# Binder variants against a cyclic nucleotide-binding domain

The target is a cyclic nucleotide-binding domain-containing protein from the Terrabacteria group.

Target sequence: MKMLAGVPLFEGLSKGDLTKIAKSAKEVTHREGAVLAREGQSGLGFFLITDGTAGVKVGGRTATRLGSGDFFGEISLLDGGPRTATVTAETEVTTLGLTPWVFKRLVDSNPSIASKLLKVMAERLRASSKDPRQ

Starting binder sequence: MSLEELQKKLKKAKEAGDYEKALEIAKKLREAAIKEMEREAKSEELRKEFKKIKNYLDAAEEQLDIDFMKEFMPQIVLEAVEVFKELVEKANQ

Predicted complex (target, then binder):
């Protein structure tokens, strides 16, 4: 509860939506070095990092790092395409995972989530223009 | 074994934290769900929706070499079956 309520992406969600997320989400702790997503594979979930640091590589090049409150996996779920990056745990990492259907329902039902996702993606795109990730 | 029976066993194994057993049951439930989707695919609309579900189920099976996917696949399969049941229920209205 406290963890979900403090997540920027979920700010402003109803108690019903937060409860649905809490019941549907899978919390997993990953060892340092674990692969969390592989570029080119089918997207099977949306993942929010609740603790730790993960590195993002595109085409083998380090593009950015993700920490607590950041997420990944949204692009492949939004456009139906393959994962666009490989995400690897740089420390022990804890994630909260949502299935494709839970994620889609959440986005479809909450325009605020869609807006926040767009903002984060725009910020990442601006950052990648200095670091040629795309 | 019926989808309902497999679903109940899978939920129970997950609640007990028996993730190896949950994965075993999830694989059986995936196979059963695919067969049931083939049986229930009576319209082009349902066939399209079931193909999307099947693609996710196949991808989950294929990605079991990813460390955490063994713990995540049971959730994917449970949600897939719920979506399947909702689609069938709507089609029968």
């Amino acid at each position: 509860m406290k963890m979900l309520a403090g997540v920027p992406l979920f700010e402003g969600l109803s108690k019903g939506d937060l409860t649905k997320i809490a019941k549907s989400a899978k919390e997993v702790t990953h060892r340092e070095g674990a692969v969390l997503a592989r570029e080119g594979q089918s997207g099977l979930g949306f993942f929010l990092i609740t603790d730790g640091t993960a590195g993002v590589k595109v085409g083998g090049r380090t593009a950015t790092r993700l920490g607590s409150g950041d997420f990944f996996g949204e692009i492949s779920l939004l456009d139906g395409g393959p994962r666009t990056a490989t995400v690897t745990a740089e420390t022990e990492v804890t994630t909260l995972g949502l299935t494709p259907w839970v994620f889609k329902r959440l986005v479809d039902s909450n325009p605020s989530i869609a807006s926040k996702l767009l903002k984060v993606m725009a910020e990442r795109l601006r950052a990648s223009s200095k670091d040629p990730r795309q | 074994m019926s989808l309902e029976e497999l679903q109940k066993k899978l939920k129970k194994a997950k609640e007990a934290g028996d993730y190896e057993k949950a994965l075993e049951i999830a694989k059986k439930l995936r196979e059963a769900a695919i067969k049931e989707m083939e049986r229930e695919a009576k319209s082009e609309e349902l066939r399209k929706e079931f193909k999307k579900i099947k693609n996710y189920l196949d991808a989950a099976e294929e990605q079991l070499d990813i460390d955490f996917m063994k713990e995540f696949m049971p959730q994917i399969v449970l949600e897939a079956v719920e979506v399947f049941k909702e689609l069938v229920e709507k089609a029968n209205q």

All structures and binding effects here come from computation, and none is measured.

1. Should A59F with A80Y be considered a gain-of-binding variant? No, predicted binding falls sharply. In the parent sequence, A59 on helix 3 touches target L44, and A80 on helix 4 touches target W101. Aromatic rings may crowd these spots, but the variant has no reliable docked structure to show it.

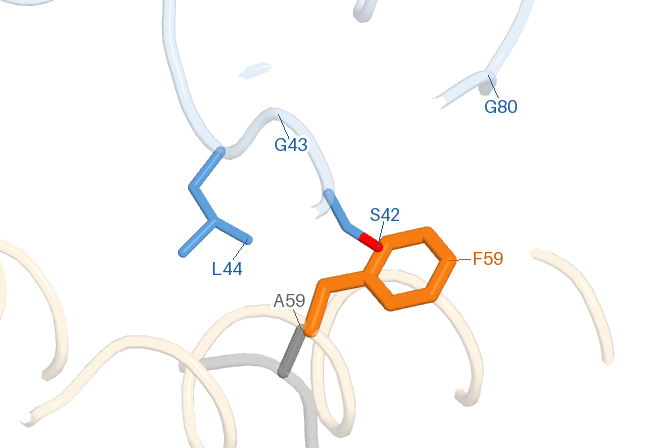
A59F near target S42, G43 and L44, with the old side chain gray, the new one orange and target residues blue. In every panel, a dashed line is a polar contact in that particular model; only those that persist from model to model count as bonds in the text.

2. Where does the Y19E, E71R variant land relative to the parent sequence? Below it in predicted binding. Y19 on helix 2 grazes target K26, while E19 makes no lasting contact. On helix 4, R71 brushes target K26 and V28 as E71 does, plus T29. A positive charge near that lysine could be unfavorable, though such faint contacts explain little.

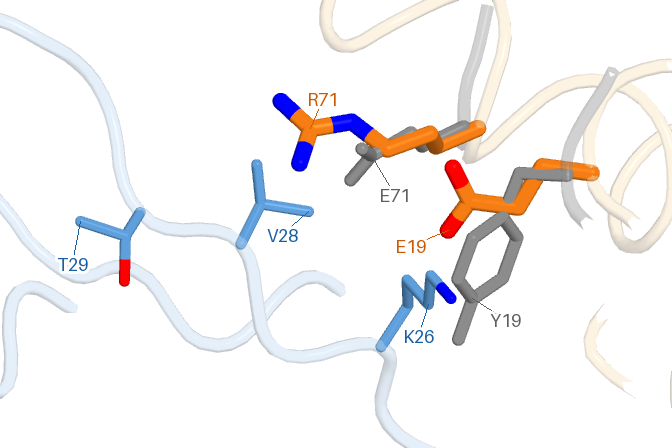
E71R and Y19E with target K26, V28 and T29.

3. How does the combination of A59K, E71M and E79H rate as a modification? Very harmful to binding, most likely. The replacements alter the binder's contacts with target L44 (A59) and with T99 and W101 (E79), while removing two negative charges and adding a positive one. No dependable binding mode emerges, leaving the cause open.

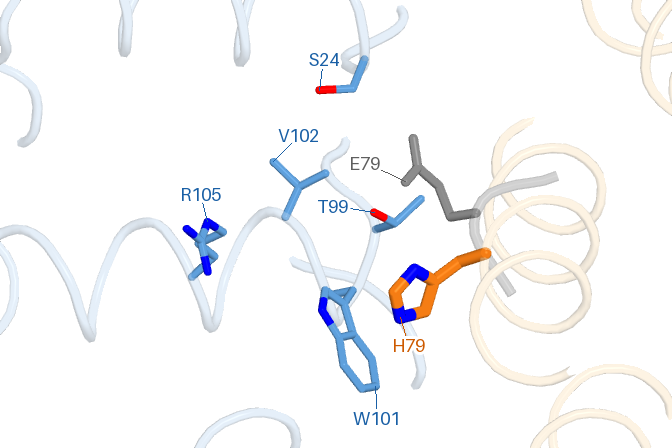
E79H near target T99, W101 and R105.

4. In what direction, if any, would E79S with A80V move binding? Downward, by prediction. The shorter S79 forms a hydrogen bond to target T99 but gives up E79's contact with target W101. V80 still touches that tryptophan, while binder I76 loses it. Thinner coverage of the ring may outweigh the new bond.

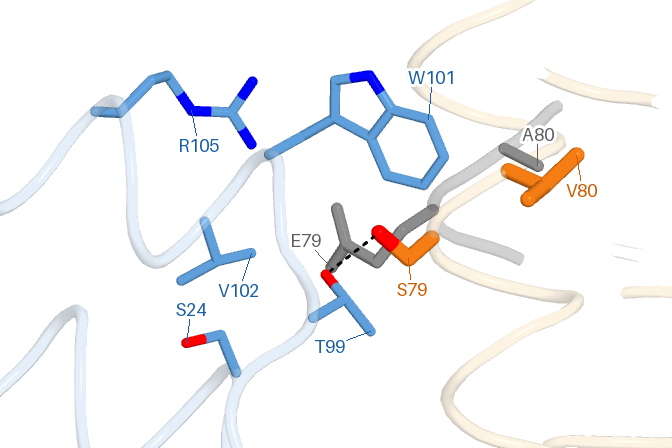
E79S and A80V with target T99, W101 and V102.

5. Should A59Y with D65E count as a gain-of-binding variant? No, predicted binding is about neutral. Y59 keeps the contact with target L44 and adds S42, so a ring can fit here. In the binder's loop, E65 loses D65's salt bridge to target R38 and only skims Q41. The two effects may cancel.

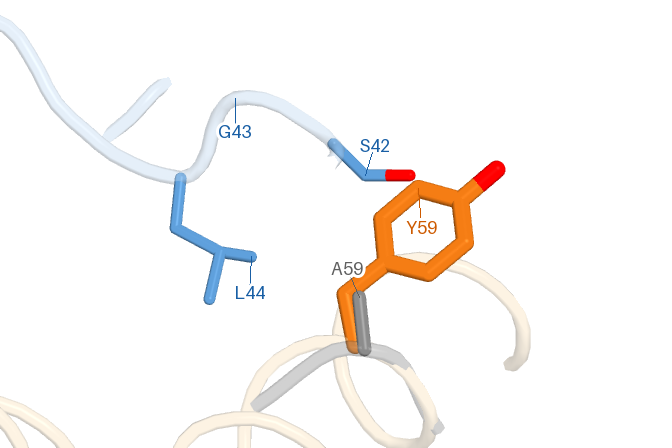
A59Y beside target S42, G43 and L44.

6. Where does the A59E, F68L variant land against the parent sequence? Above it in predicted binding, so it becomes the parent sequence. E59 still touches target L44. On helix 4, L68 keeps phenylalanine's contacts with target H30, L36 and F47 and adds a backbone hydrogen bond with V35. Binder I66 now reaches target V35, and binder Y56 bonds to the backbone of target L44. A smaller residue at 68 may let the binder settle closer, although neither replacement is tested alone.

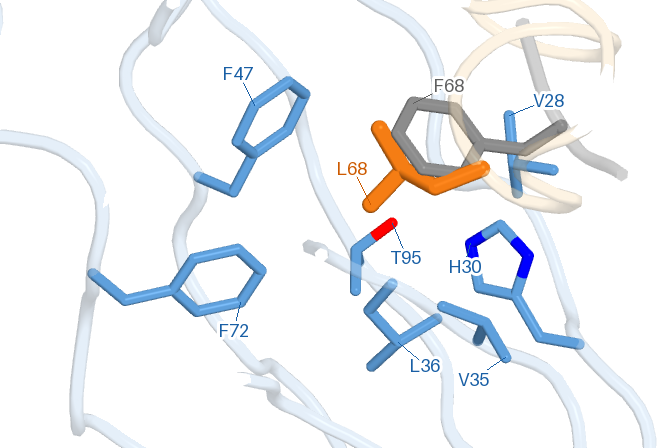
F68L among target H30, V35, L36 and F47.

7. How would you rate I66F with I76E? Severely harmful to binding, most likely. In the parent sequence, loop residue I66 rests against target V35 and R38, and I76 on helix 4 grazes target T99 and W101. A charge beside the tryptophan or a rigid ring in the loop could be costly, but the variant's placement is too uncertain to tell.

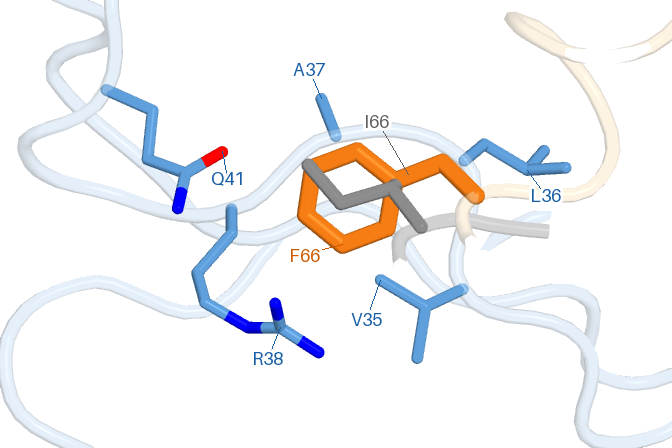
I66F near target V35, L36 and R38, with the variant overlaid on the parent sequence's pose.

8. In what direction, if any, would Y56W, D67L and I76N move binding? Steeply downward in the prediction, with no trustworthy complex. Y56 on helix 3 lies against target L44, P100 and W101 and bonds to the L44 backbone, which a bulkier tryptophan might disrupt. Leucine cannot keep binder D67's salt bridge to target R31, and N76 puts a polar group near target W101. Any of these could contribute.

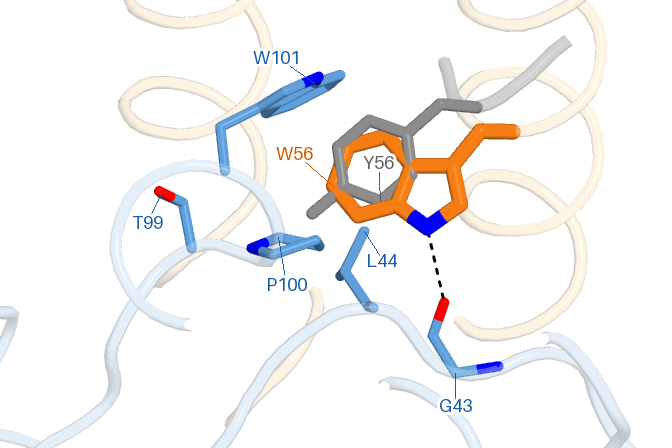
Y56W near target L44, P100 and W101.

9. Is E59S with I76L a gain-of-binding variant? Yes, it gains predicted binding and becomes the parent sequence. S59 maintains the contact with target L44. Where I76 only grazes the target, L76 sits firmly against T99, P100 and W101. Leucine branches farther from the backbone, which plausibly fills this space better and offsets binder Y56's lost hydrogen bond, though S59 may also help.

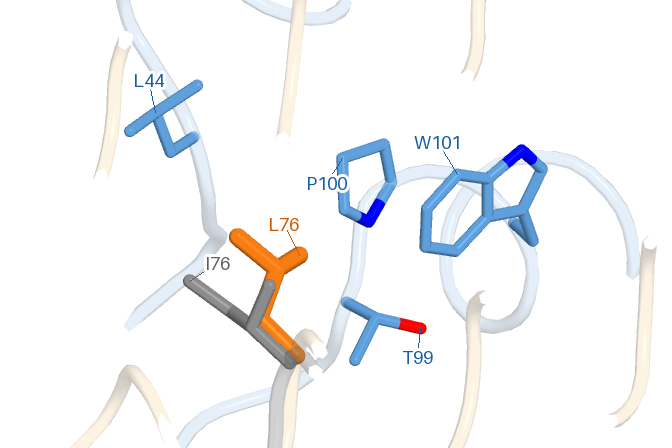
I76L with target T99, P100 and W101.

10. Where does the E71Q, L76V variant land relative to the parent sequence? Below it in computed binding. Q71 keeps target V28 and trades contact with H30 for a hydrogen bond to the T29 backbone. The shorter V76 holds target W101 but loses T99 and P100, suggesting that reach matters here. Binder D65's salt bridge also disappears.

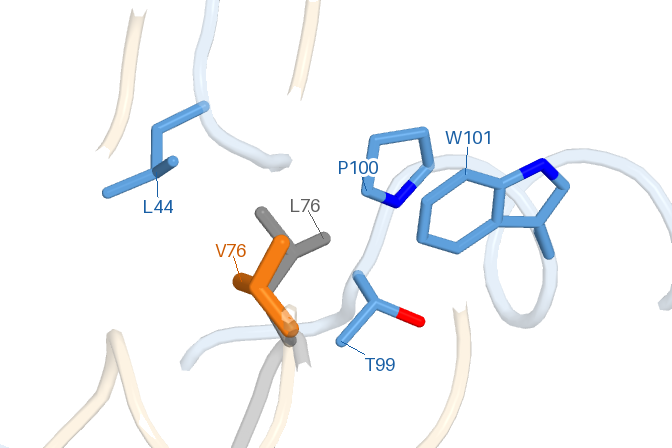
L76V near target T99, P100 and W101.

11. How do I53A, Y56I and Q63M rate together? Harmful to binding, most likely. All lie on helix 3. A53 nearly loses touch with target W101, and I56 keeps target P100 and W101 but loses L44. M63 touches target Q41, S42 and L44, yet cannot supply glutamine's hydrogen bond to the S42 backbone. Its added nonpolar contact apparently fails to cover these losses.

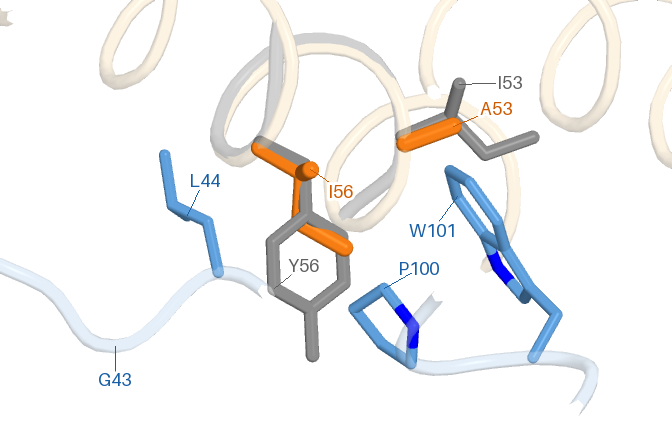
Y56I and I53A with target L44, P100 and W101.

12. In what direction, if any, would D67N with Q75V move binding? Far downward, by prediction. Both sit on helix 4. Neutral N67 loses the salt bridge to target R31 and the bonds to V35, bonding instead to the T29 backbone. V75 touches target K26 but cannot reproduce Q75's hydrogen bonds to the backbone of target S24 and G97. The binder shifts, as might follow from losing polar anchors.

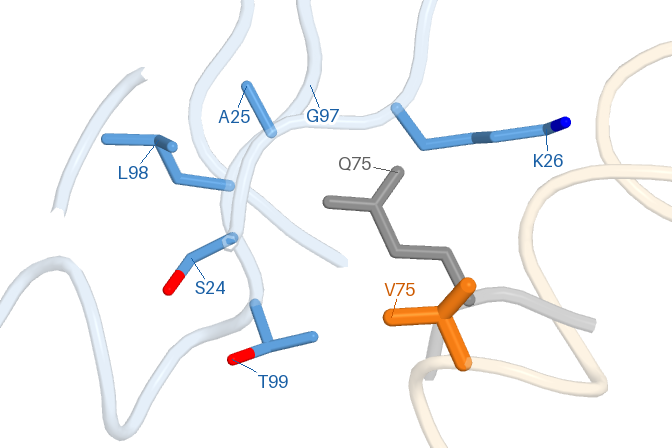
Q75V near target S24, K26, G97 and T99.

13. Should Y19E, I66M and L68I be considered a gain-of-binding variant? Yes, predicted binding rises, and this becomes the parent sequence. Position 19 has no stable target contact before or after. M66 keeps target V35 and R38 but drops L36, while I68 keeps target H30, L36 and F47. Binder Q75 gains target A25, yet binder positions 67 and 68 lose their hydrogen bonds to target V35. These contacts do not explain the improvement.

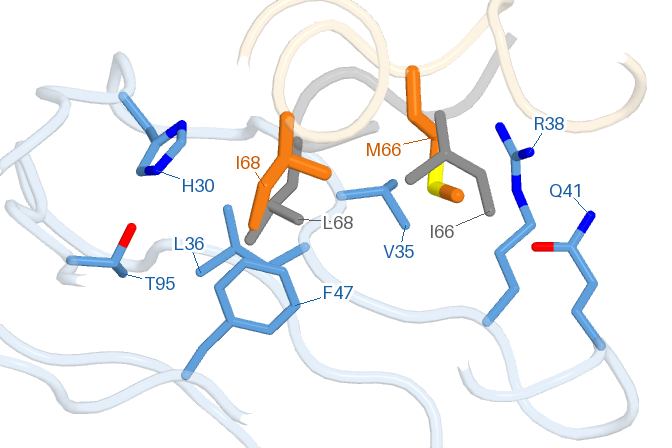
L68I and I66M with target H30, V35, L36, R38 and F47.

14. Where does the Y56F, E71Q, Q75V variant land against the parent sequence? Far below it in predicted binding. F56 retains target L44, P100 and W101, and Q71 retains target V28. V75, however, loses the hydrogen bonds to target S24 and G97 and only skims the surface. That makes it the likeliest cause, though binder I53 also slips off target W101.

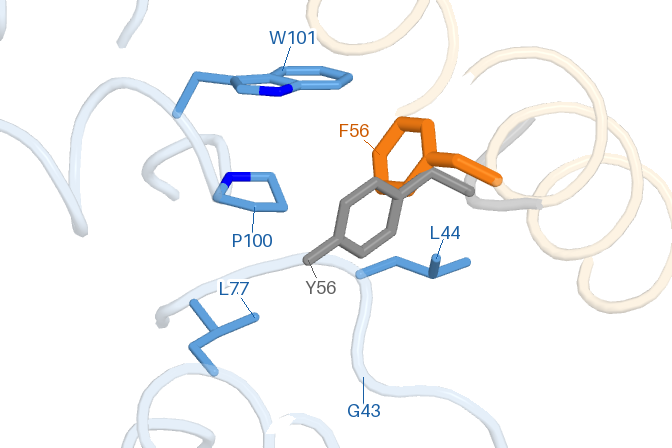
Y56F beside target L44, P100 and W101.

15. How does E71Q with L76V rate on the current parent sequence? Very harmful to binding, most likely. Q71 again bonds to the backbone of target T29, and V76 again keeps only target W101. The binder also shifts, and its Q63 loses the bond to target S42. The repeated loss fits a need for leucine's reach, but does not separate the two replacements.

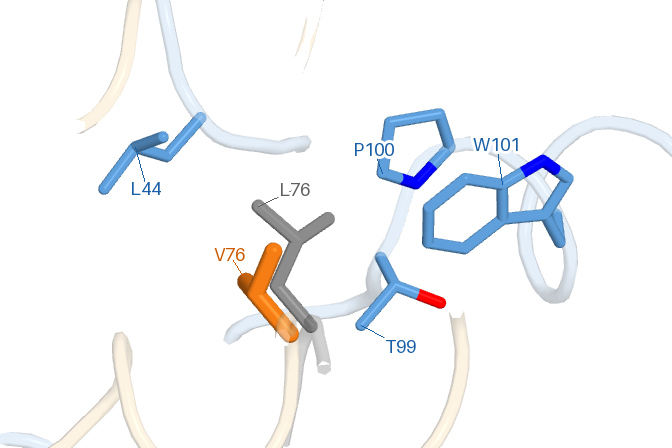
L76V with target L44, T99, P100 and W101.

16. In what direction, if any, would I68F, M69E and Q75N move binding? Sharply downward, as modelled. F68 meets the same target residues as I68. Next to it on helix 4, M69 covers target L44 and F47, whereas charged E69 hardly reaches L44, probably a poor match for this nonpolar patch. The shorter N75 keeps the bond to target S24 but loses G97.

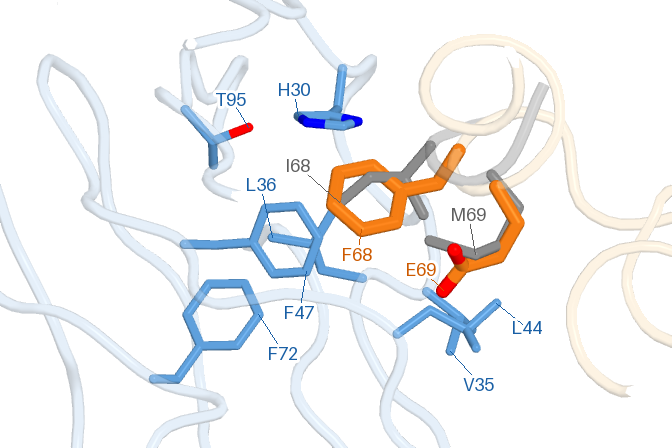
I68F and M69E with target H30, L36, L44 and F47.

17. Is M69L with Q75N a gain-of-binding variant? No, it loses predicted binding. L69 stays nonpolar and touches target L44 but misses F47. N75 again bonds to target S24 alone, and binder Y56 and S59 lose target L44. Both replacements preserve chemistry while shortening the side chain, so length probably matters at one or both sites.

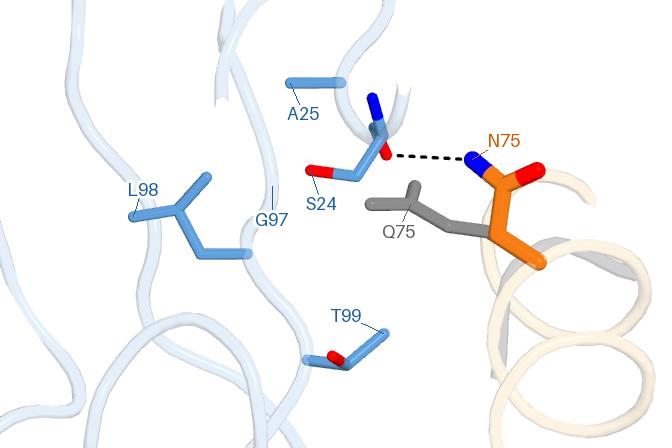
Q75N near target S24, G97 and T99.

The best design overall is variant 13, which differs from the start by Y19E, A59S, I66M, F68I and I76L. Its predicted binding is far better, and its interface is modelled with confidence.

Final binder sequence: MSLEELQKKLKKAKEAGDEEKALEIAKKLREAAIKEMEREAKSEELRKEFKKIKNYLDSAEEQLDMDIMKEFMPQLVLEAVEVFKELVEKANQ

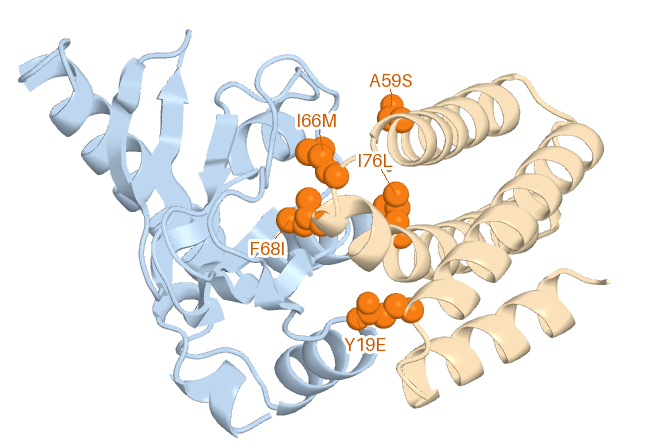
The whole final complex, with the target pale blue, the binder pale orange and side chains that differ from the start as orange spheres.

The predictions favor nonpolar coverage of two target regions. Around target P100 and W101, they favor isoleucine at binder position 53, tyrosine at 56 and leucine at 76, supported by E79, A80 and V83. Across target L36, L44 and F47, they favor a branched aliphatic residue at binder position 68, a long methionine at 69 and the unchanged ring of binder F72. Binder position 59 accepts varied side chains, and 66 accommodates isoleucine or methionine.

The favored polar anchors are binder Q75, long enough to bond to both target S24 and G97, binder Q63 at the target S42 backbone, and binder aspartates 65 and 67 near target R38 and R31. The predictions argue against shortening binder positions 69, 75 or 76, putting polar or charged groups at 69 or 76, enlarging A80, or replacing E71. Every variant combines replacements, so these preferences for individual positions remain inferences.